Side-chain replacements in a minibinder against a Micromonospora acyl carrier protein

The starting design was a helical minibinder of 93 residues, modelled with its third helix lying against an acyl carrier protein from an unclassified Micromonospora. All structures and binding effects described here, however plausible, were computed rather than measured.

Target sequence: MTDEIRAFLLAALTEMKYDVGDVDDDTVFGPAGLDVDSLGLAELAVRVEDRFGVAFDDDEAEELAMMTVGEFSRAVAARIAPASAH

Starting binder sequence: SSMEKVEEIKEKLVDLVIEMLKKEHPEYIPFVLDLADKVEDPSDLADYARWLGFLLALLFDREDPEVKGKWEEFDKLKAQAKKLAKEWQEANN

Structure prediction before any mutation:
């Protein structure tokens, strides 16, 4: 499940024109890593909610900006386990 | 009708978000307007409100007193959009 989420994230980032060639689980979304801007983060969050049937509070988008790809993938996976009843 | 409610809520969301963005983040206003044009049904509206919420949270602190009142108004509009989408989906089942 986490691997599926990671693959989805990379595909979405590629569609948003981010360079994912060097991305691993320790890469942050913020300026030290992918440097995803606010438009990109908002779009990514919506795409993940729709694809995996999970929900984020608006406040959680700010936290996502400080996460690594691995941290975010695991956070989504944790929400999917109870979200089978969405 | 549900379509009339969609347009009413959408206009209020757009006006509010533009007001929040115009001083310090005017570069995002064209994107807000471009996506508004793609909102047709209540499900689209709920998705749009979610996107706006994430964008605003990335740009503004909810505790900033200059925006707190506008955040409260936004939360109400987002809840209305979510309720409308839920009712619309149930009516189509």
């Amino acid at each position: 499940m986490t691997d599926e989420i990671r693959a989805f994230l990379l595909a979405a980032l590629t569609e948003m024109k981010y360079d994912v060639g060097d991305v691993d689980d320790d890469t942050v979304f913020g300026p030290a890593g992918l440097d995803v801007d606010s438009l990109g983060l908002a779009e990514l969050a919506v795409r993940v909610e729709d694809r995996f049937g999970v929900a984020f509070d608006d406040d959680e988008a700010e936290e996502l900006a400080m996460m690594t790809v691995g941290e975010f993938s695991r956070a989504v996976a944790a929400r999917i386990a109870p979200a089978s009843a969405h | 009708s549900s379509m009339e409610k969609v347009e009413e809520i959408k206009e209020k969301l757009v006006d509010l978000v533009i007001e929040m963005l115009k001083k310090e983040h005017p570069e995002y206003i064209p994107f807000v307007l471009d996506l508004a044009d793609k909102v047709e049904d209540p499900s689209d509206l709920a998705d749009y409100a979610r996107w706006l919420g994430f964008l605003l949270a990335l740009l503004f602190d909810r505790e900033d007193p200059e925006v707190k009142g506008k955040w409260e108004e936004f939360d109400k509009l987002k809840a209305q959009a979510k309720k409308l989408a839920k009712e619309w989906q149930e009516a189509n089942n």

Binder Trp51, Phe54, Leu55, Leu58 and Leu59 covered a largely nonpolar patch that included target Ser38, Leu39, Leu41, Ala42, Ala45, Val46 and Ala61. From the second helix, binder Tyr28 and Phe31 met target Leu39. The patch had an acidic rim, where binder Arg50 formed a salt bridge with target Glu49, and binder Arg62 and Lys78 with target Asp58. Each variant was built on and compared with the template, meaning the best design up to that point.

Variant 1. Binder leucine 55, which rested against target Ser38, was changed to isoleucine. Bearing this replacement, the binder was predicted to bind with about unchanged strength, and the template was kept. Ile55 only grazed target Ala42. Binder Phe31 reached target Ala42 and Glu43 and binder Tyr28 hydrogen-bonded to the backbone of target Leu39, while binder Arg50 and Trp51 lost some packing. These shifts may have offset one another.

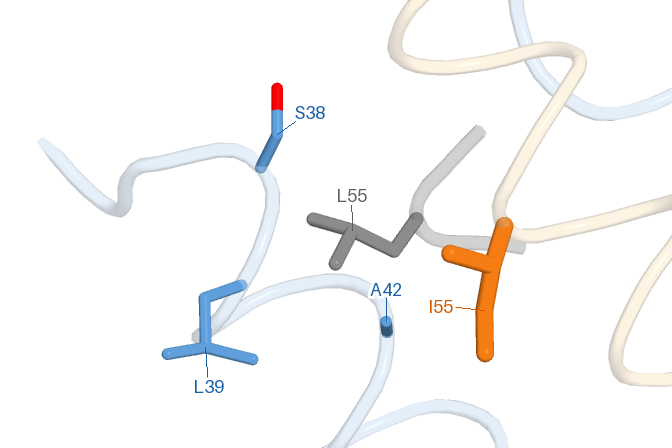
Binder leucine 55 to isoleucine beside target Ser38, Leu39 and Ala42, with the old side chain gray, the new one orange and target residues blue. Dashes in these pictures mark polar contacts in a single prediction; a bond that most other predictions lack is treated as absent in the text.

Variant 2. Binder leucine 55 to isoleucine was combined with leucine 58 to serine. Both leucines had touched target Ser38, and Leu58 also met target Leu41 and Ala61. For this binder, the pair greatly hindered predicted binding, and no reliable pose emerged. Since Ile55 alone had been tolerated, the small, polar serine probably left the nonpolar surface around target Leu41 poorly covered.

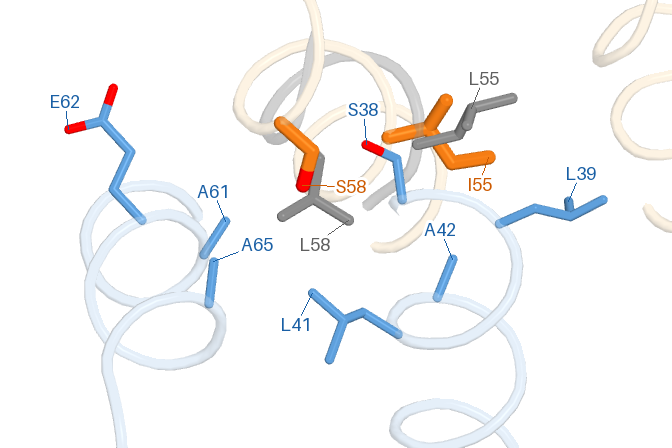
Binder leucine 58 to serine and leucine 55 to isoleucine, near target Ser38, Leu41, Ala42 and Ala61.

Variant 3. Binder alanine 57, which lay against target Asp58, was changed to glutamate. The computed outcome was a loss of binding to the target. The complex could not be placed with confidence, but a longer, negatively charged side chain next to an aspartate would be expected to bring both crowding and repulsion.

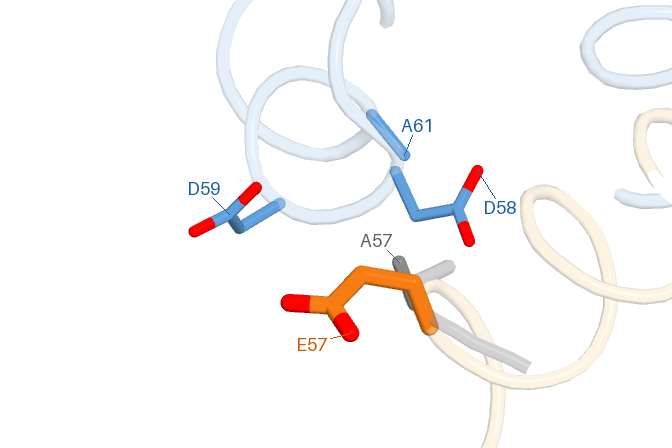
Binder alanine 57 to glutamate, near target Asp58, Asp59 and Ala61.

Variant 4. Binder leucine 55 went to tyrosine and leucine 58 to alanine, altering two contacts with target Ser38 and, at position 58, those with target Leu41 and Ala61. With these replacements, the binder was predicted to bind much less strongly, and its pose was uncertain. Alanine may have left a gap, or the tyrosine ring may have been too bulky; the two effects were not separated.

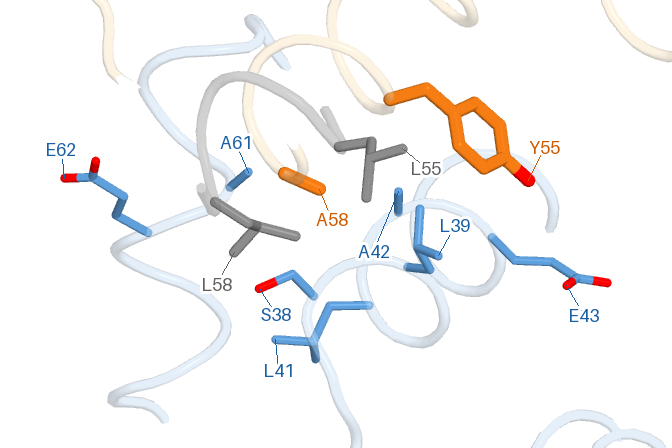
Binder leucine 58 to alanine and leucine 55 to tyrosine, near target Ser38, Leu39, Leu41, Ala42 and Ala61.

Variant 5. Binder aspartate 47, close to the like charge of target Asp50, became glutamate, and binder lysine 78, salt-bridged to target Asp58, became tyrosine. Together they hindered modelled binding and gave no dependable pose. Glutamate retained the negative charge, while tyrosine removed a positive one from the acidic rim. Either could have contributed.

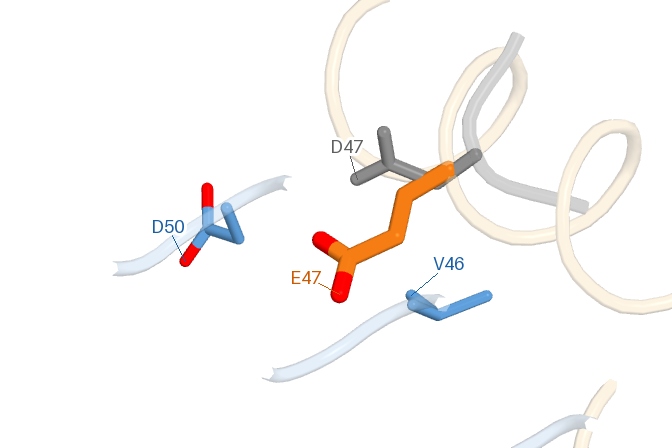
Binder aspartate 47 to glutamate, near target Val46 and Asp50.

Variant 6. Binder glycine 53 to asparagine was paired with leucine 58 to methionine. The glycine had just brushed target Asp58, and the leucine had covered target Ser38, Leu41 and Ala61. The predicted outcome was a large loss of binding, without a well-defined complex. Asparagine may have lacked room, or the flexible methionine may have fitted less well than branched leucine.

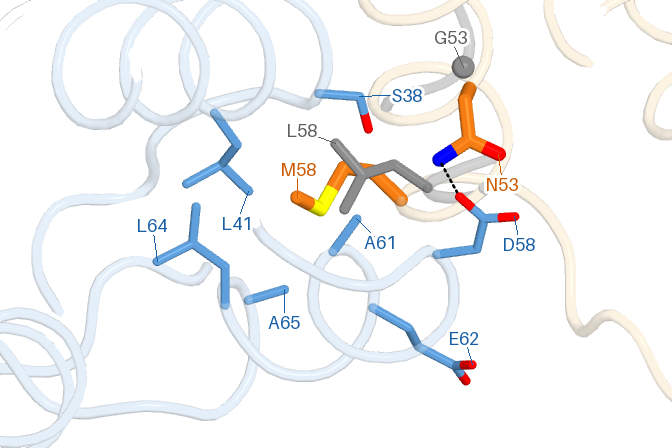
Binder leucine 58 to methionine and glycine 53 to asparagine, near target Ser38, Leu41, Asp58 and Ala61.

Variant 7. Binder lysine 70, in the fourth helix and without a stable target contact, was changed to tyrosine. This binder was expected to bind about as strongly as the template, which was retained. Tyr70 also stayed clear of the target, which probably explained the lack of effect, although binder Phe54 picked up a contact with target Leu64.

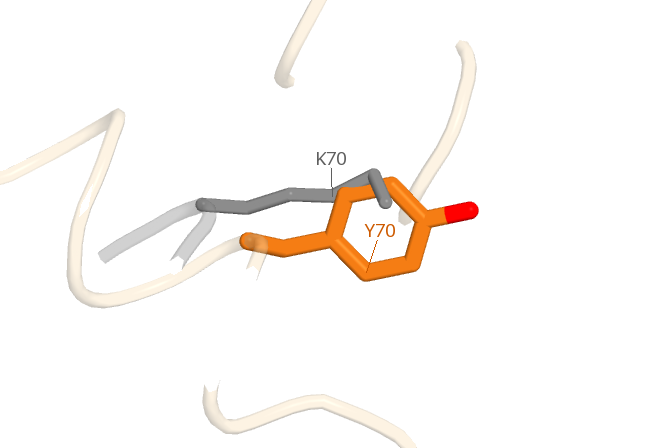
Binder lysine 70 to tyrosine, with no target residue near enough to be drawn.

Variant 8. Binder leucine 55, next to target Ser38, again became isoleucine, now with aspartate 75 to asparagine. Binder Asp75 had sat near the like charge of target Asp58. The combination hindered predicted binding and left the pose unresolved. Removing a repulsion should in principle help, and Ile55 alone had been neutral, so the target contacts did not explain this result. Asp75 may have had a role within the binder.

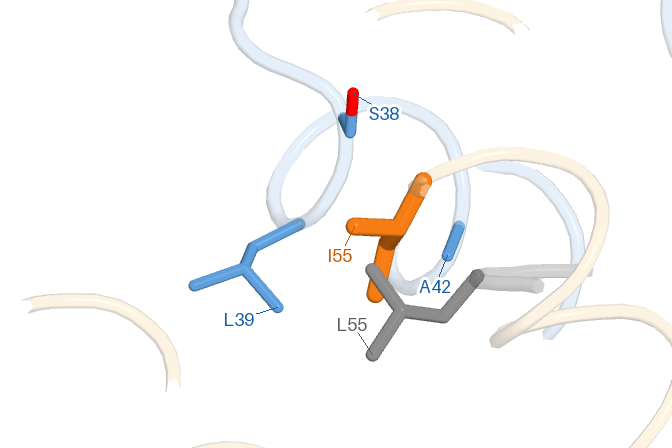
Binder leucine 55 to isoleucine, near target Ser38, Leu39 and Ala42.

Variant 9. Binder leucine 58 went to glutamine and phenylalanine 74 to asparagine. The leucine had lain on target Ser38, Leu41 and Ala61, whereas the phenylalanine scarcely reached target Asp58. The computed outcome was a loss of binding, with no trustworthy pose. Both replacements exchanged a hydrophobic side chain for an amide, which could have disturbed the interface, the binder's own packing or both.

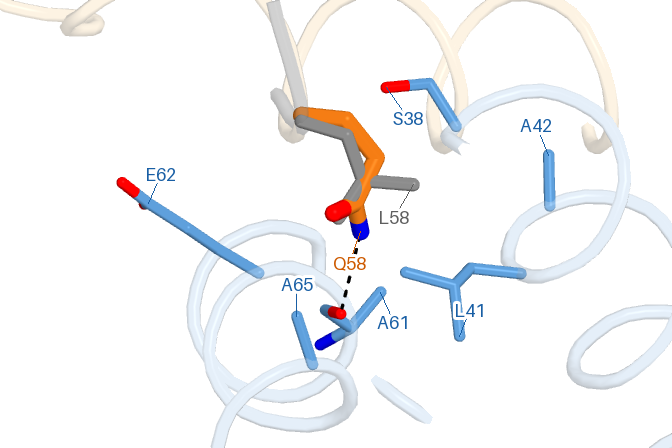
Binder leucine 58 to glutamine, near target Ser38, Leu41, Ala42 and Ala61.

Variant 10. Binder leucine 58, in contact with target Ser38, Leu41 and Ala61, was changed to arginine on its own. Bearing Arg58, the binder was predicted to bind less strongly and had no settled pose. Although the target was acidic, this spot was largely nonpolar and probably suited leucine's compact shape better than a long, charged side chain.

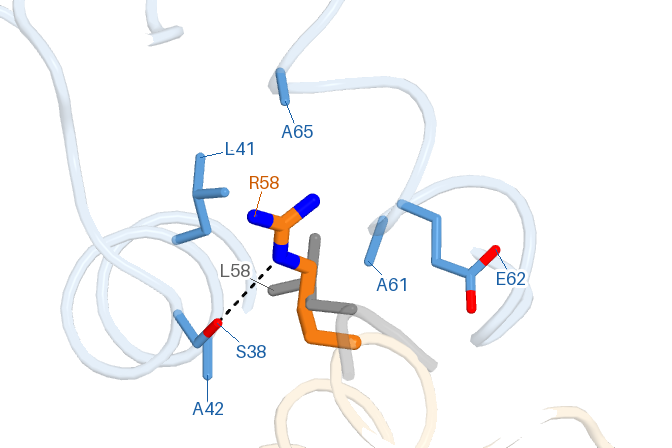
Binder leucine 58 to arginine, near target Ser38, Leu41, Ala61 and Glu62.

Variant 11. Binder phenylalanine 31, which leaned on target Leu39, was changed to proline. For this binder, the replacement was essentially neutral in predicted binding and was not carried forward. Pro31 still met target Leu39, so an aromatic ring was apparently not required there. Binder Arg50 shifted its packing from target Glu49 to Val46, binder Trp51 reached target Glu43, and binder Leu59 left target Ser38.

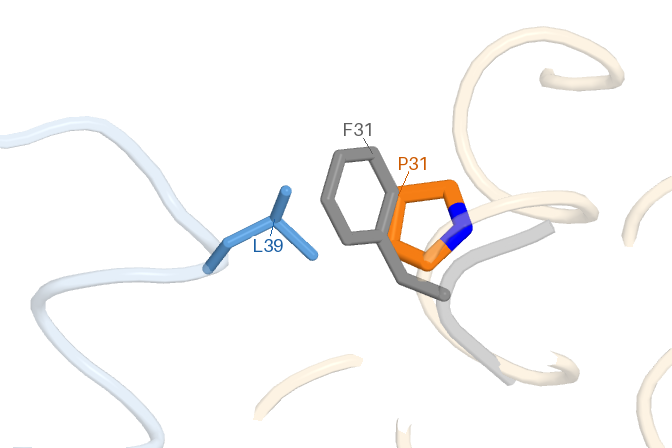
Binder phenylalanine 31 to proline, beside target Leu39.

Variant 12. Binder phenylalanine 31, against target Leu39, became tryptophan, and binder arginine 62, a loop residue paired with target Asp58, became asparagine. The modelled outcome was a loss of binding, and the binder's placement was uncertain. Asparagine could not sustain the salt bridge and the larger ring may have fitted poorly, but neither replacement was tested alone.

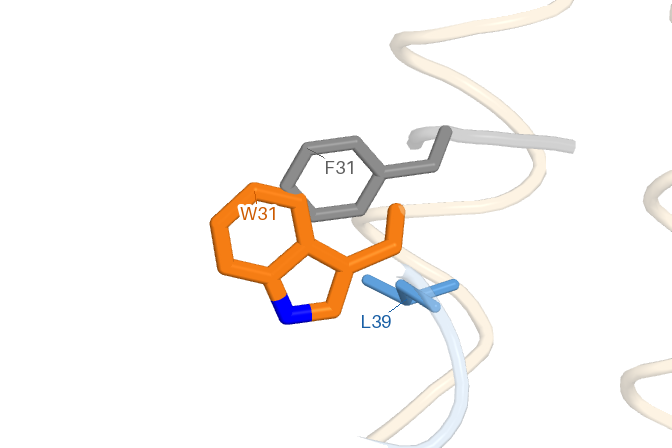
Binder phenylalanine 31 to tryptophan, beside target Leu39.

Variant 13. Binder phenylalanine 31, the neighbor of target Leu39, was changed to leucine. With Leu31, the binder was predicted to bind far less strongly, and no reliable complex was obtained. The contacts did not account for this. Proline had been tolerated, so neither smaller size nor loss of aromaticity was a sufficient explanation.

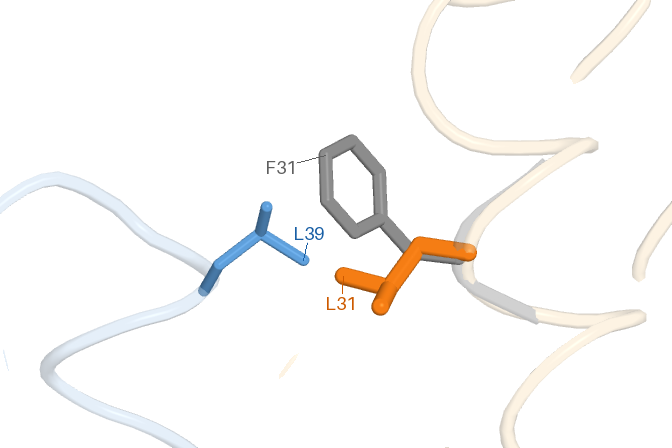
Binder phenylalanine 31 to leucine beside target Leu39, with the variant superimposed on the template's pose.

Variant 14. Binder valine 14 to serine, in the first helix, was combined with glutamate 27 to aspartate, in the second. Neither original residue had a lasting target contact. The pair greatly helped predicted binding, and this variant became the template. Ser14 remained away from the target, and Asp27 only skimmed target Leu39. Elsewhere, binder Phe31 extended to target Ala42 and Glu43 and binder Leu35 met target Val46, while binder Trp51 left target Leu39 and Ala42 and binder Arg50 lost its packing on target Glu49. The effect was probably indirect, perhaps a reseating of the second helix, and could not be assigned to either replacement.

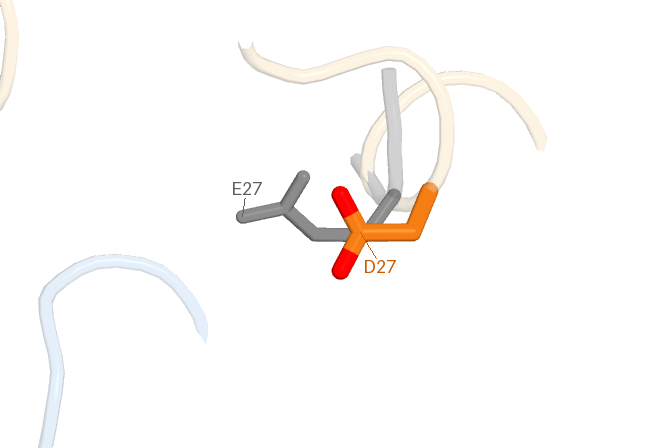
Binder glutamate 27 to aspartate, with the earlier binder superimposed on the variant's pose and no target residue near enough to be drawn.

Variant 15. Binder tryptophan 51, which in the new template lay on target Val46 and hydrogen-bonded to target Glu49, was changed to arginine. The predicted outcome was a large gain in binding, and the variant became the template, carrying Ser14, Asp27 and Arg51. The arginine kept the contact with target Val46 and formed salt bridges with target Glu49 and Asp50. It seemed well suited to this boundary, where its aliphatic stem could cover the valine while its charged tip reached the acidic rim.

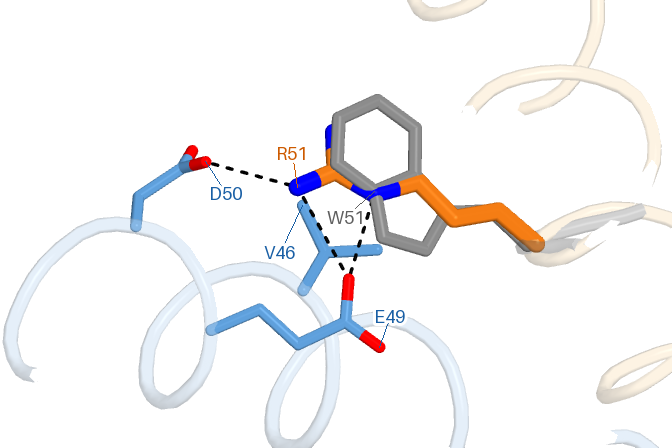
Binder tryptophan 51 to arginine, near target Val46, Glu49 and Asp50.

Variant 16. Binder glycine 53, in marginal contact with target Asp58, was changed to valine. Bearing Val53, the binder was predicted to bind less strongly, and the template was kept. The valine pressed against target Asp58, and binder Asp75 was no longer near that like charge. Despite these apparent advantages, a branched, nonpolar group may have crowded the aspartate or shielded it from water.

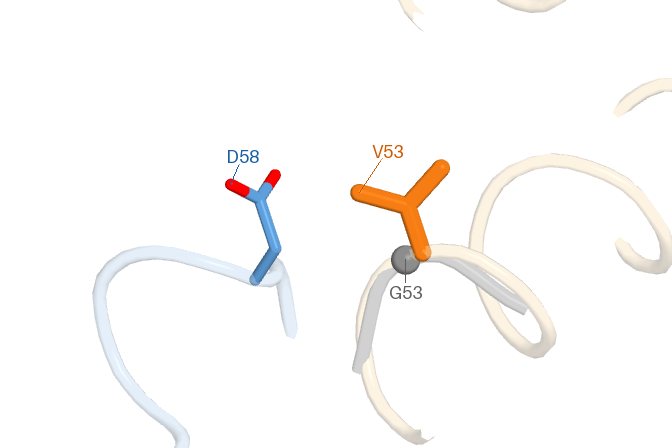
Binder glycine 53 to valine, beside target Asp58.

Variant 17. Binder lysine 5, in the first helix and without a persistent target contact, was changed to glutamate. The charge reversal was about neutral for computed binding and was not adopted. Glu5 likewise made no stable contact, and was presumably too distant for the target's negative charge to matter.

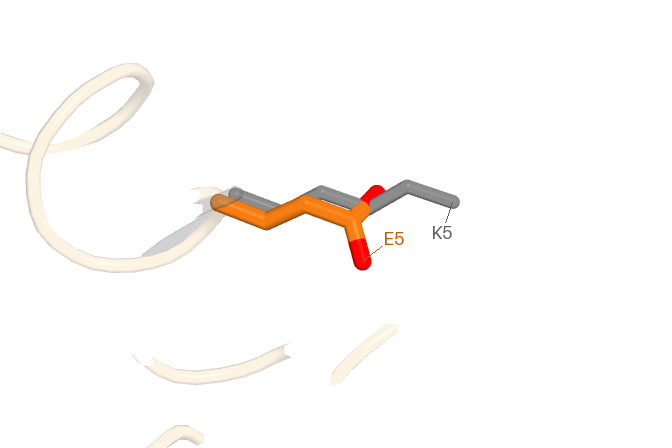
Binder lysine 5 to glutamate, with no target residue near enough to be drawn.

Variant 18. Binder phenylalanine 31 and tryptophan 71 were both changed to lysine. Phe31 had covered target Leu39, Ala42 and Glu43, while Trp71 lightly touched target Asp58. The predicted outcome was a large loss of binding. Lys31 stayed on target Leu39 and formed a salt bridge with target Asp37, and Lys71 formed one with target Asp58. However, position 31 lost its other contacts, binder Leu35 left target Val46, binder Lys38 lost its salt bridge to target Asp50, and binder Arg50 lost a hydrogen bond to the backbone of target Phe56. The new ion pairs apparently did not compensate, though the share of each replacement was unknown.

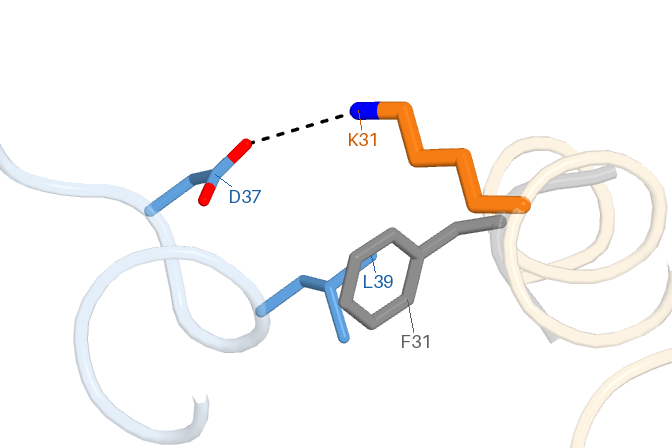
Binder phenylalanine 31 to lysine near target Asp37 and Leu39, with the template superimposed on the variant's pose.

The best design overall was variant 15, with valine 14 to serine, glutamate 27 to aspartate and tryptophan 51 to arginine. It was predicted to bind far more strongly than the starting design, and its interface was modelled with confidence.

Final binder sequence: SSMEKVEEIKEKLSDLVIEMLKKEHPDYIPFVLDLADKVEDPSDLADYARRLGFLLALLFDREDPEVKGKWEEFDKLKAQAKKLAKEWQEANN

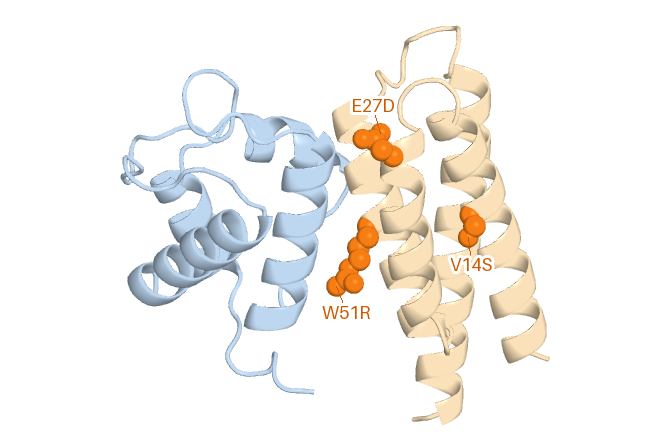
The final complex, with the target pale blue, the binder pale orange and side chains that differ from the start shown as orange spheres.

Overall, the predictions favored a hydrophobic center with a positively charged border. In the center, binder Phe54 covered target Ala42, Ala45, Phe56, Ala61 and Leu64, and binder Leu58 covered target Ser38, Leu41 and Ala61. No variant that replaced Leu58 held its predicted binding, whereas position 55 accepted leucine or isoleucine. Binder Tyr28, Phe31 and Leu35 extended the cover over target Leu39 and Val46. Position 31 tolerated proline but not leucine, so hydrophobicity alone was a poor guide there.

At the border, the clearest single preference was for arginine at binder position 51, spanning target Val46, Glu49 and Asp50. Binder Lys38 and Arg50 paired with the same acidic stretch, while binder Arg62 and Lys78 engaged target Asp58, with Lys78 also reaching target Asp57. The predictions favored keeping Gly53 and Ala57 small beside target Asp58. They argued against an acid at position 57, polar or charged side chains at position 58, and salt bridges gained at the expense of existing packing.